# Editing a minibinder against an AIG2-like domain

A phenylalanine on a helix is the most distinctive residue of this site on the gamma-glutamylcyclotransferase AIG2-like domain-containing protein of Mycoplasmopsis fermentans. Charged side chains surround it, and a loop rich in aromatic rings lies nearby. All structures and binding outcomes described here were computed, and none was measured.

Target sequence: MKKYYIAYGSNLNSGHMENLCPSAKFLGKVILNNFSLSFEGEKDRCYLNIRKVKDKNIEVGVFELNDKDIFKLDEYEDYPFLYKKEDIEIELNSKKIKAFYYYMDCGYSPCKPNKEYVEMCLKGYQDCSIKKEQLREILYK

Starting minibinder, 80 residues: NDEREARARRHLREALEKLLEKVPPEARGAVEELRERVERGELSDDEIIRLFADLMNKYVPNAADRKELYAAMGKFIDSI

The phenylalanine, F71, shared the helical part of the target site with D67, K68, K72, D74 and E75, while Y79, P80 and F81 lay in the loop. The binder met this surface with its third and fourth helices. Each trial edited the best design so far, the incumbent, and was compared with it.

## Trial 1: A53->G

Binder A53, on helix 3, rested against target F71. With glycine in its place, predicted binding was improved, and the variant became the incumbent. G53 only grazed the ring, while binder N57 gained a contact with target P80. Removing the methyl group may have let helix 3 settle closer to the target loop.

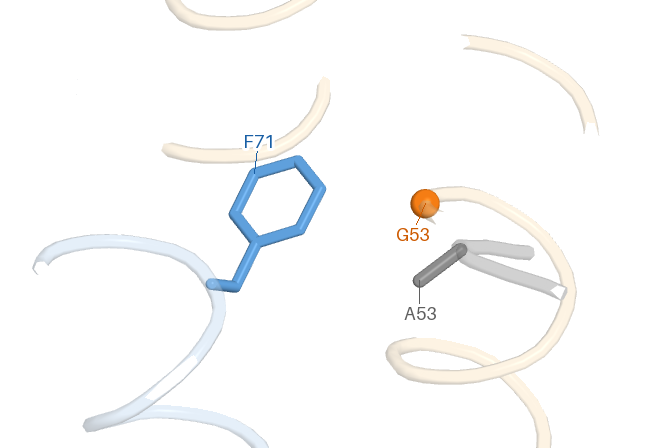
A53->G beside target F71, with the old side chain in gray, the new in orange and target residues in blue. Throughout, dashed lines are the polar contacts of just the one model drawn; the discussion ignores those that don't recur across predictions.

## Trial 2: V60->F

The edit put phenylalanine at V60, a binder loop residue that just brushed target F81. This came out far behind in the prediction and was dropped. F60 engaged F81 no more closely than valine had, and binder D46 lost a hydrogen bond to the backbone of target M1. The ring may have disturbed the loop, though the contacts hardly explained so large a loss.

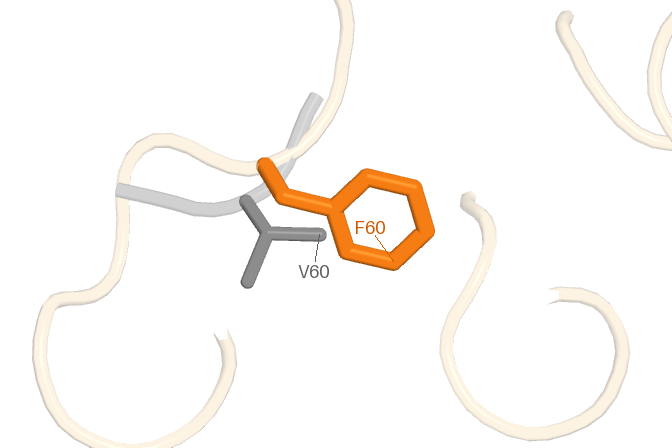
V60->F, with no target residue near enough to be drawn.

## Trial 3: I77->V

On binder helix 4, I77 lay against target K68 and F71. Shortening it to valine was computed to be strongly unfavorable, so isoleucine stayed. V77 still touched K68 and made a backbone hydrogen bond to it, but no longer reached F71. The extra carbon of isoleucine probably helped fill the space beside the ring.

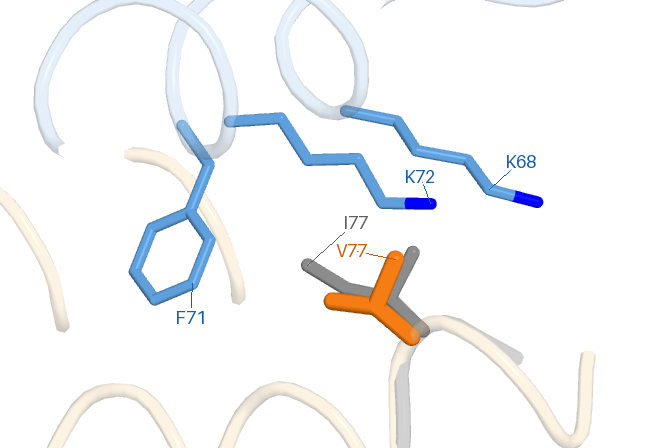
I77->V with target K68, F71 and K72.

## Trial 4: Y70->E

Binder Y70, which spanned target F71 and E75 from helix 4, was changed to glutamate. Predicted binding was greatly reduced, and the incumbent stood. The variant could not be placed reliably on the target, leaving no contacts to interpret. Losing an aromatic surface while bringing a negative charge near E75 was a plausible cause.

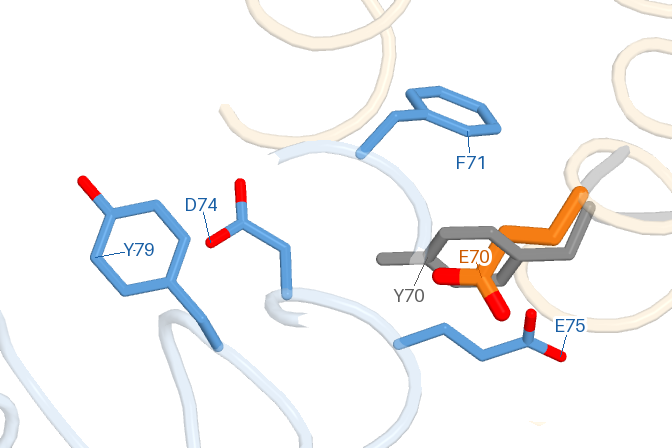
Y70->E, laid onto the earlier design's pose, with target F71, D74, E75 and Y79.

## Trial 5: G53->N

Asparagine replaced binder G53, which had only a glancing contact with target F71. The variant came out behind in the prediction, and glycine was retained. N53 leaned on F71, and both it and binder N57 hydrogen-bonded to target D74, while the bond from binder D46 to target M1 disappeared. The new hydrogen bonds apparently did not repay the cost of a side chain in this narrow space.

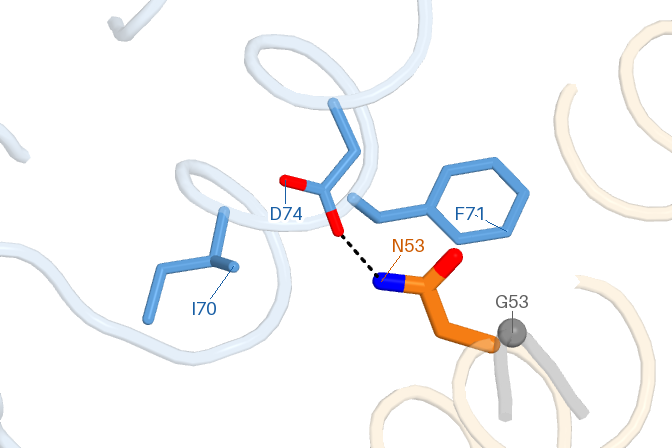
G53->N with target I70, F71 and D74.

## Trial 6: M56->A

Binder M56 reached from helix 3 to target F71. Cutting it back to alanine sharply reduced predicted binding, and the edit was discarded. A56 had no lasting contact with the target. Binder N57 gained a hydrogen bond to target D74, binder R66 traded its bond to the target Y79 backbone for a salt bridge with target D78, and binder D46 let go of target M1. These polar rearrangements seemed a poor substitute for nonpolar cover over F71.

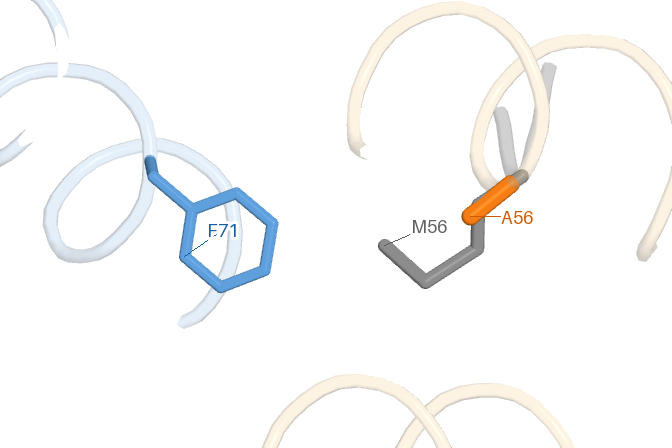
M56->A beside target F71.

## Trial 7: M73->I

Isoleucine was tried at binder M73, a helix 4 residue touching target F71. The change was computed to be highly unfavorable and was not kept. I73 still touched F71, so the contacts offered no explanation. Perhaps a flexible, unbranched methionine followed the ring in a way that a beta-branched side chain could not.

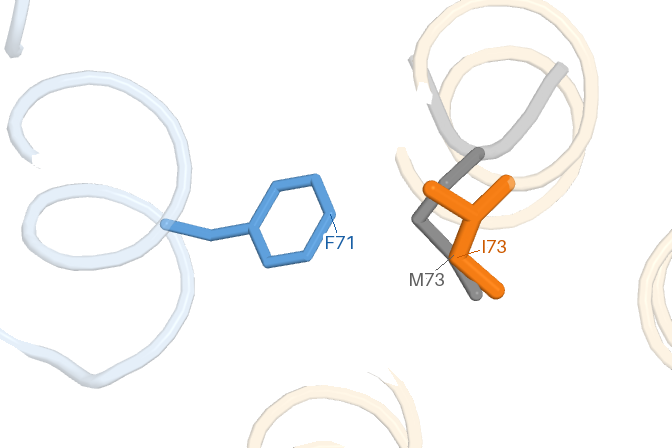
M73->I beside target F71.

## Trial 8: D46->R/R66->L

Two binder residues changed together, D46 to arginine and R66 to leucine. D46 had bonded to the target M1 backbone and sat against the similarly charged target D67; R66 had bonded to the target Y79 backbone and lain on target F81. The pair fell far behind in the prediction, and neither edit was kept.

The binder took a different pose, with R46 forming a salt bridge to target D78 and touching F81, while L66 found no stable partner. The new arginine may have taken over the site vacated by the old one, but the blame could not be divided between the edits.

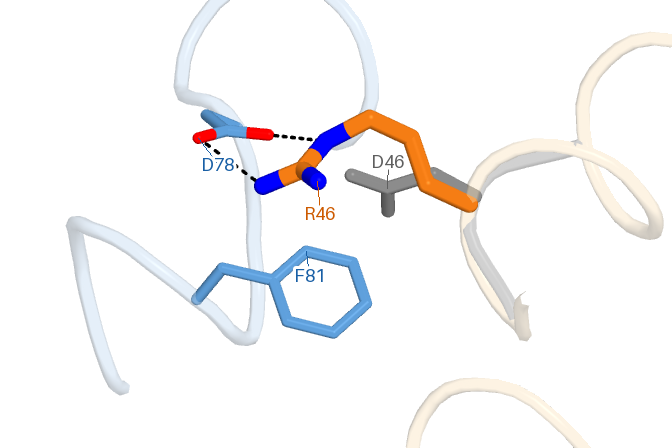
D46->R with target D78 and F81, the old binder laid onto the new pose.

## Trial 9: F52->H

Binder F52, on helix 3, met target F71 and was exchanged for histidine. Predicted binding was much reduced, leaving the incumbent in place. H52 kept the contact, but binder M56 lost its own with F71. A smaller, more polar ring probably gave poorer support to the hydrophobic cluster.

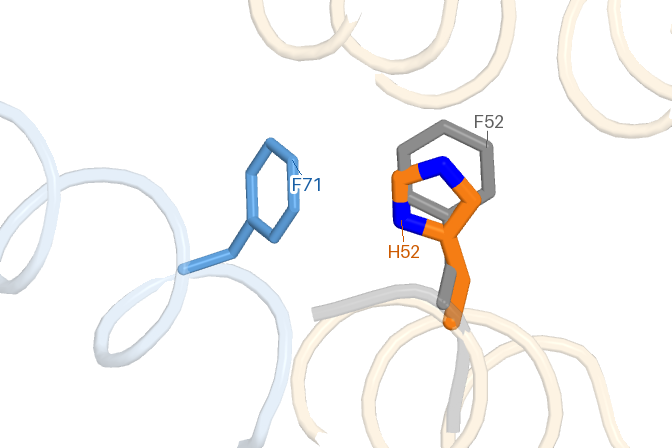
F52->H beside target F71.

## Trial 10: N57->M

Methionine replaced binder N57, which lay against target Y79 and P80 from helix 3. The result was computed to be very unfavorable, and asparagine stayed. M57 touched the same residues, and contacts appeared from binder A63 to target F81 and from binder I77 to target K72. However, binder P61 left F81, and binder D46 and R66 lost their hydrogen bonds to the target backbone. The longer side chain may have shifted the binder enough to loosen both ends of the interface.

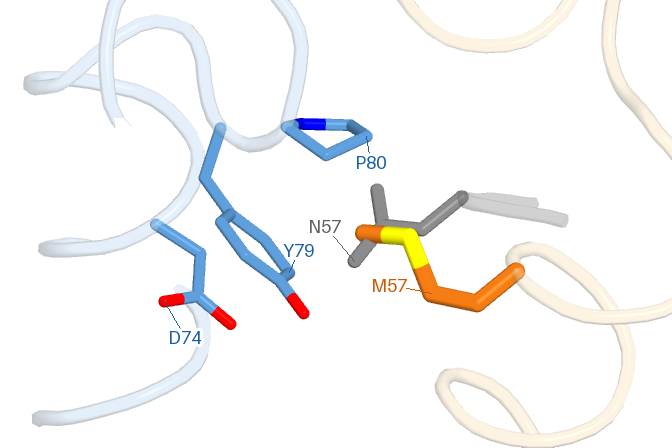
N57->M with target D74, Y79 and P80.

## Trial 11: Y70->F

This edit removed only the hydroxyl from binder Y70, the neighbor of target F71 and E75. Predicted binding was reduced, so tyrosine remained. F70 made the same contacts, which left the difference unexplained. The hydroxyl may suit the polar border near E75, although no specific hydrogen bond was identified.

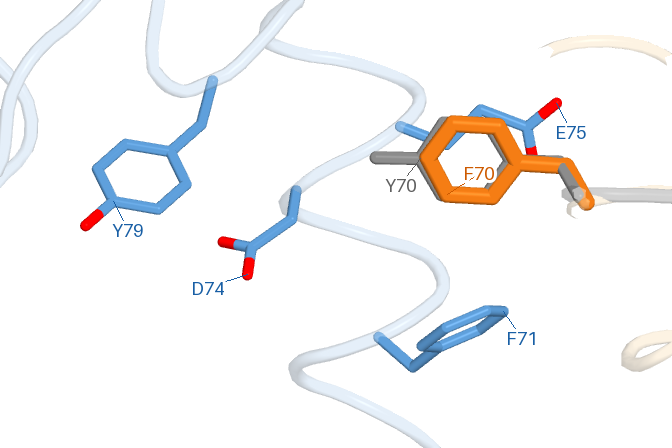
Y70->F with target F71, D74, E75 and Y79.

## Trial 12: Y70->I

Isoleucine was next substituted for binder Y70 at its contact with target F71 and E75. In the prediction it came out far behind, and it was set aside. I70 touched both residues, plus target D74 and Y79. Binder D46 lost its contacts with target M1 and D67, which binder R50 and I49 respectively picked up, and binder R66 gained a hydrogen bond to Y79. The binder seemed to have shifted around the missing ring, reaching more residues but fitting less well.

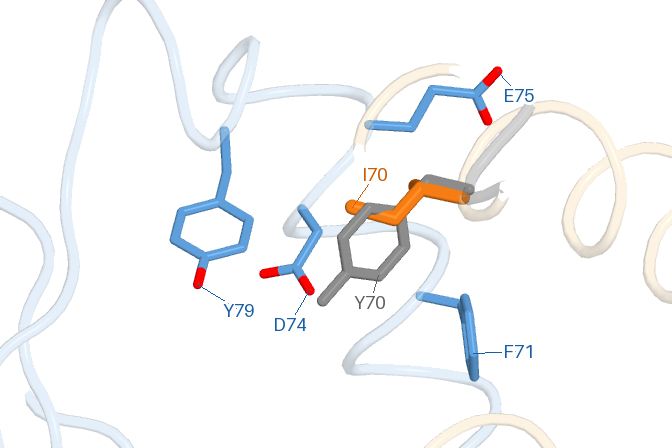
Y70->I with target F71, D74, E75 and Y79, the old binder laid onto the new pose.

## Trial 13: G53->Y

Binder G53, scarcely in contact with target F71, became tyrosine. Predicted binding was severely reduced, and glycine stayed. No dependable pose emerged. Together with the alanine and asparagine results, this suggested that helix 3 passed too close to the target here to accommodate a side chain comfortably.

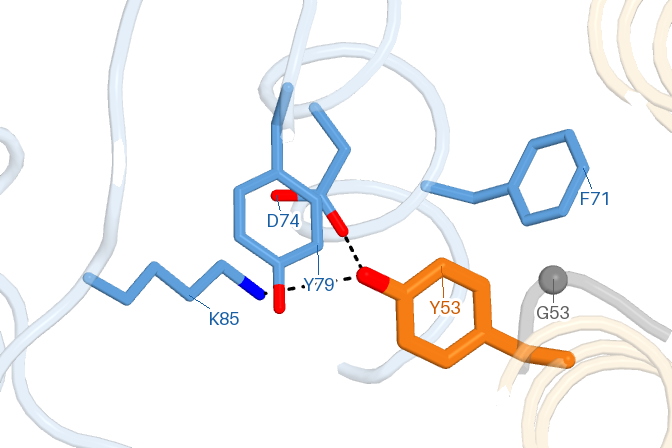
G53->Y with target F71, D74, Y79 and K85.

## Trial 14: D46->E/P61->T

Glutamate replaced binder D46, which touched target D67 and bonded to the target M1 backbone, and threonine replaced binder P61, a loop residue resting on target F81. The combination was computed to be favorable and became the incumbent.

E46 lay against target N66 and D67 and hydrogen-bonded to the D67 backbone, though the two negative charges remained close. T61 kept the F81 contact. Either the longer reach of glutamate or a more pliable loop could have helped; this trial did not separate them.

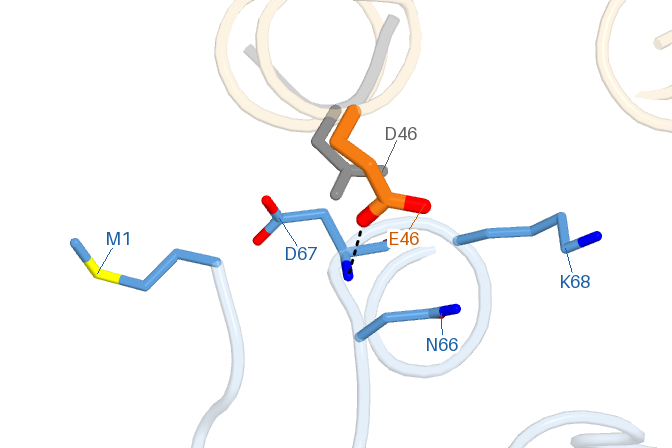
D46->E with target M1, N66, D67 and K68.

## Trial 15: E46->D/N62->D

Binder E46, against target N66 and D67, was returned to aspartate, and binder N62, a loop residue with no persistent target contact, also became aspartate. Predicted binding was essentially unchanged, and the incumbent was retained. D46 stayed near D67 without the backbone hydrogen bond, and D62 remained unengaged. This hinted that T61 had mattered more than E46 in the previous trial, although D62 could have masked a difference.

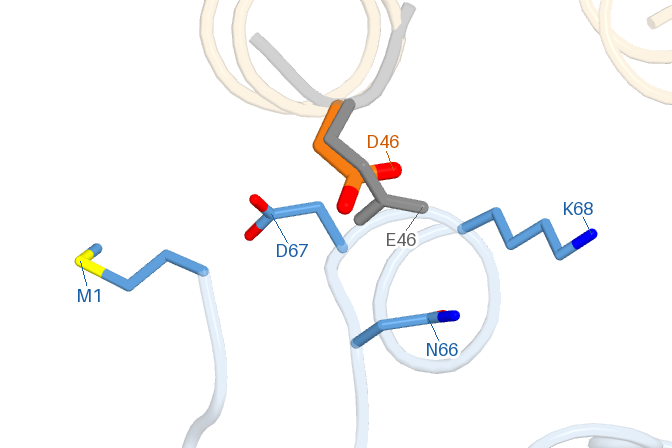
E46->D with target M1, N66, D67 and K68.

## Trial 16: I77->V

Valine was tried again at binder I77, which touched target K68 and F71, now with E46 and T61 in the binder. It came out behind in the prediction and was not adopted. This time V77 reached both target residues, but binder F52 lost F71, and binder E46 exchanged its contact with target N66 and its bond to target D67 for a bond to the target M1 backbone. Bringing the shorter side chain to the ring may have cost packing elsewhere.

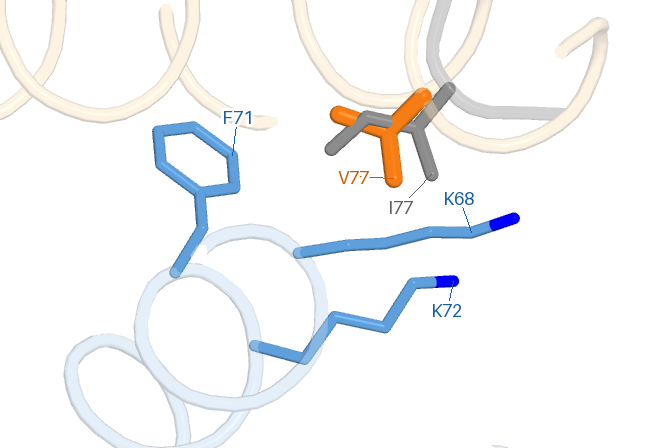
I77->V with target K68, F71 and K72.

## Trial 17: E46->G

Binder E46 touched target N66 and D67 and bonded to the D67 backbone. Replacing it with glycine improved predicted binding, making this the new incumbent. G46 barely reached D67. Relief of repulsion between neighboring carboxylates probably outweighed the lost contacts, since both aspartate and glutamate had held a negative charge close to D67.

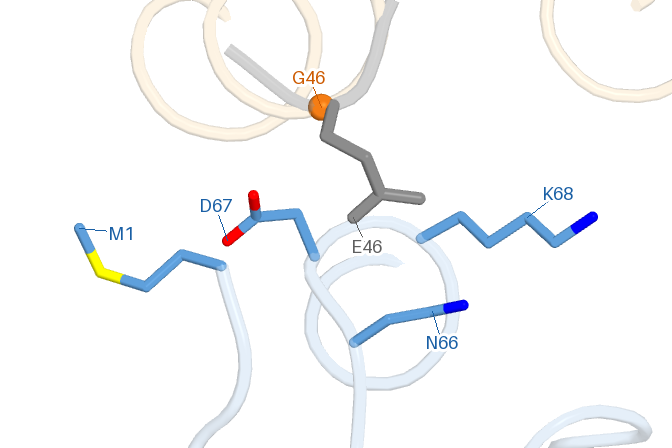
E46->G with target M1, N66, D67 and K68.

## Trial 18: I77->V

With G46 in the binder, I77 was again shortened to valine where it met target K68 and F71. The edit was computed to be unfavorable, and isoleucine was kept. V77 preserved both contacts, binder I49 reached target D67, binder D78 formed a salt bridge with target K72, and binder I80 made a backbone hydrogen bond to target K68. Yet binder F52 and M56 both came away from F71. In every background tested, valine cost some packing on that ring, which probably accounted for its results.

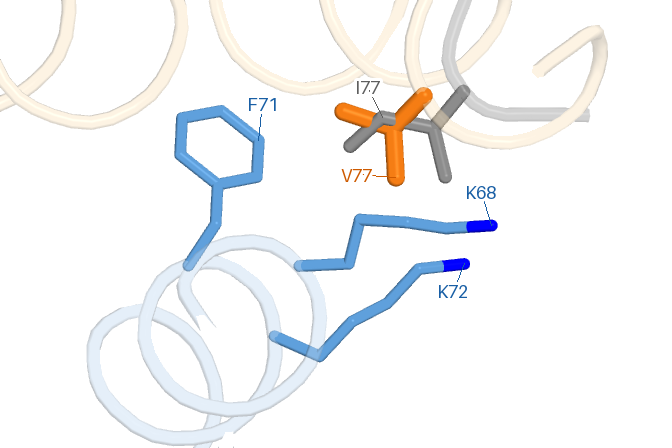
I77->V with target K68, F71 and K72.

## The resulting design

The best design overall came from trial 17 and differed from the start by D46->G/A53->G/P61->T. It came out far ahead of the starting design in the prediction, with a confidently modelled interface.

Final sequence: NDEREARARRHLREALEKLLEKVPPEARGAVEELRERVERGELSDGEIIRLFGDLMNKYVTNAADRKELYAAMGKFIDSI

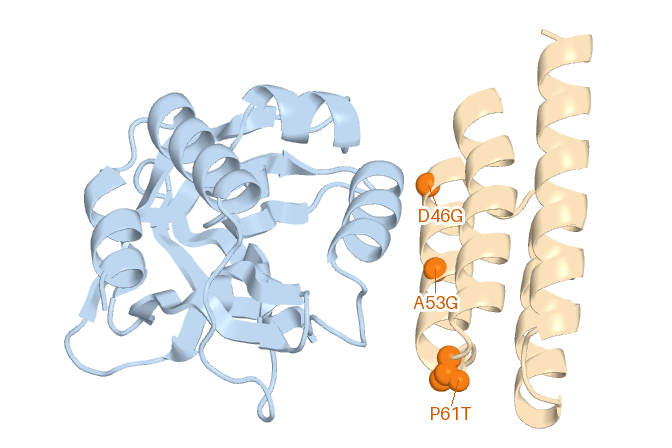
The whole final complex, with the target in pale blue, the binder in pale orange and side chains that differ from the start as orange spheres.

## What this target wants from a binder

The predictions favored a closely fitted hydrophobic pocket around target F71, built from binder I49, F52 and M56 on helix 3 and Y70, M73 and I77 on helix 4. They preferred phenylalanine at 52, methionine at 56 and 73, tyrosine over phenylalanine at 70, and isoleucine over valine at 77. Shortening or reshaping these side chains, or introducing histidine at 52 or glutamate at 70, reduced predicted binding. I49 was never varied.

At the target loop, the favored design placed binder N57 against Y79 and P80, binder T61 against F81, and binder R66 on F81 with a hydrogen bond to the Y79 backbone. At the other end, binder R50, also untested, formed a salt bridge with target D67.

Glycine was preferred at binder positions 46 and 53, probably to avoid a like charge beside target D67 and crowding beside target F71. Bulk at binder 53 and 60, and methionine at 57, were disfavored. Above all, the predictions favored keeping the pocket around F71 intact over gaining hydrogen bonds or salt bridges at its rim.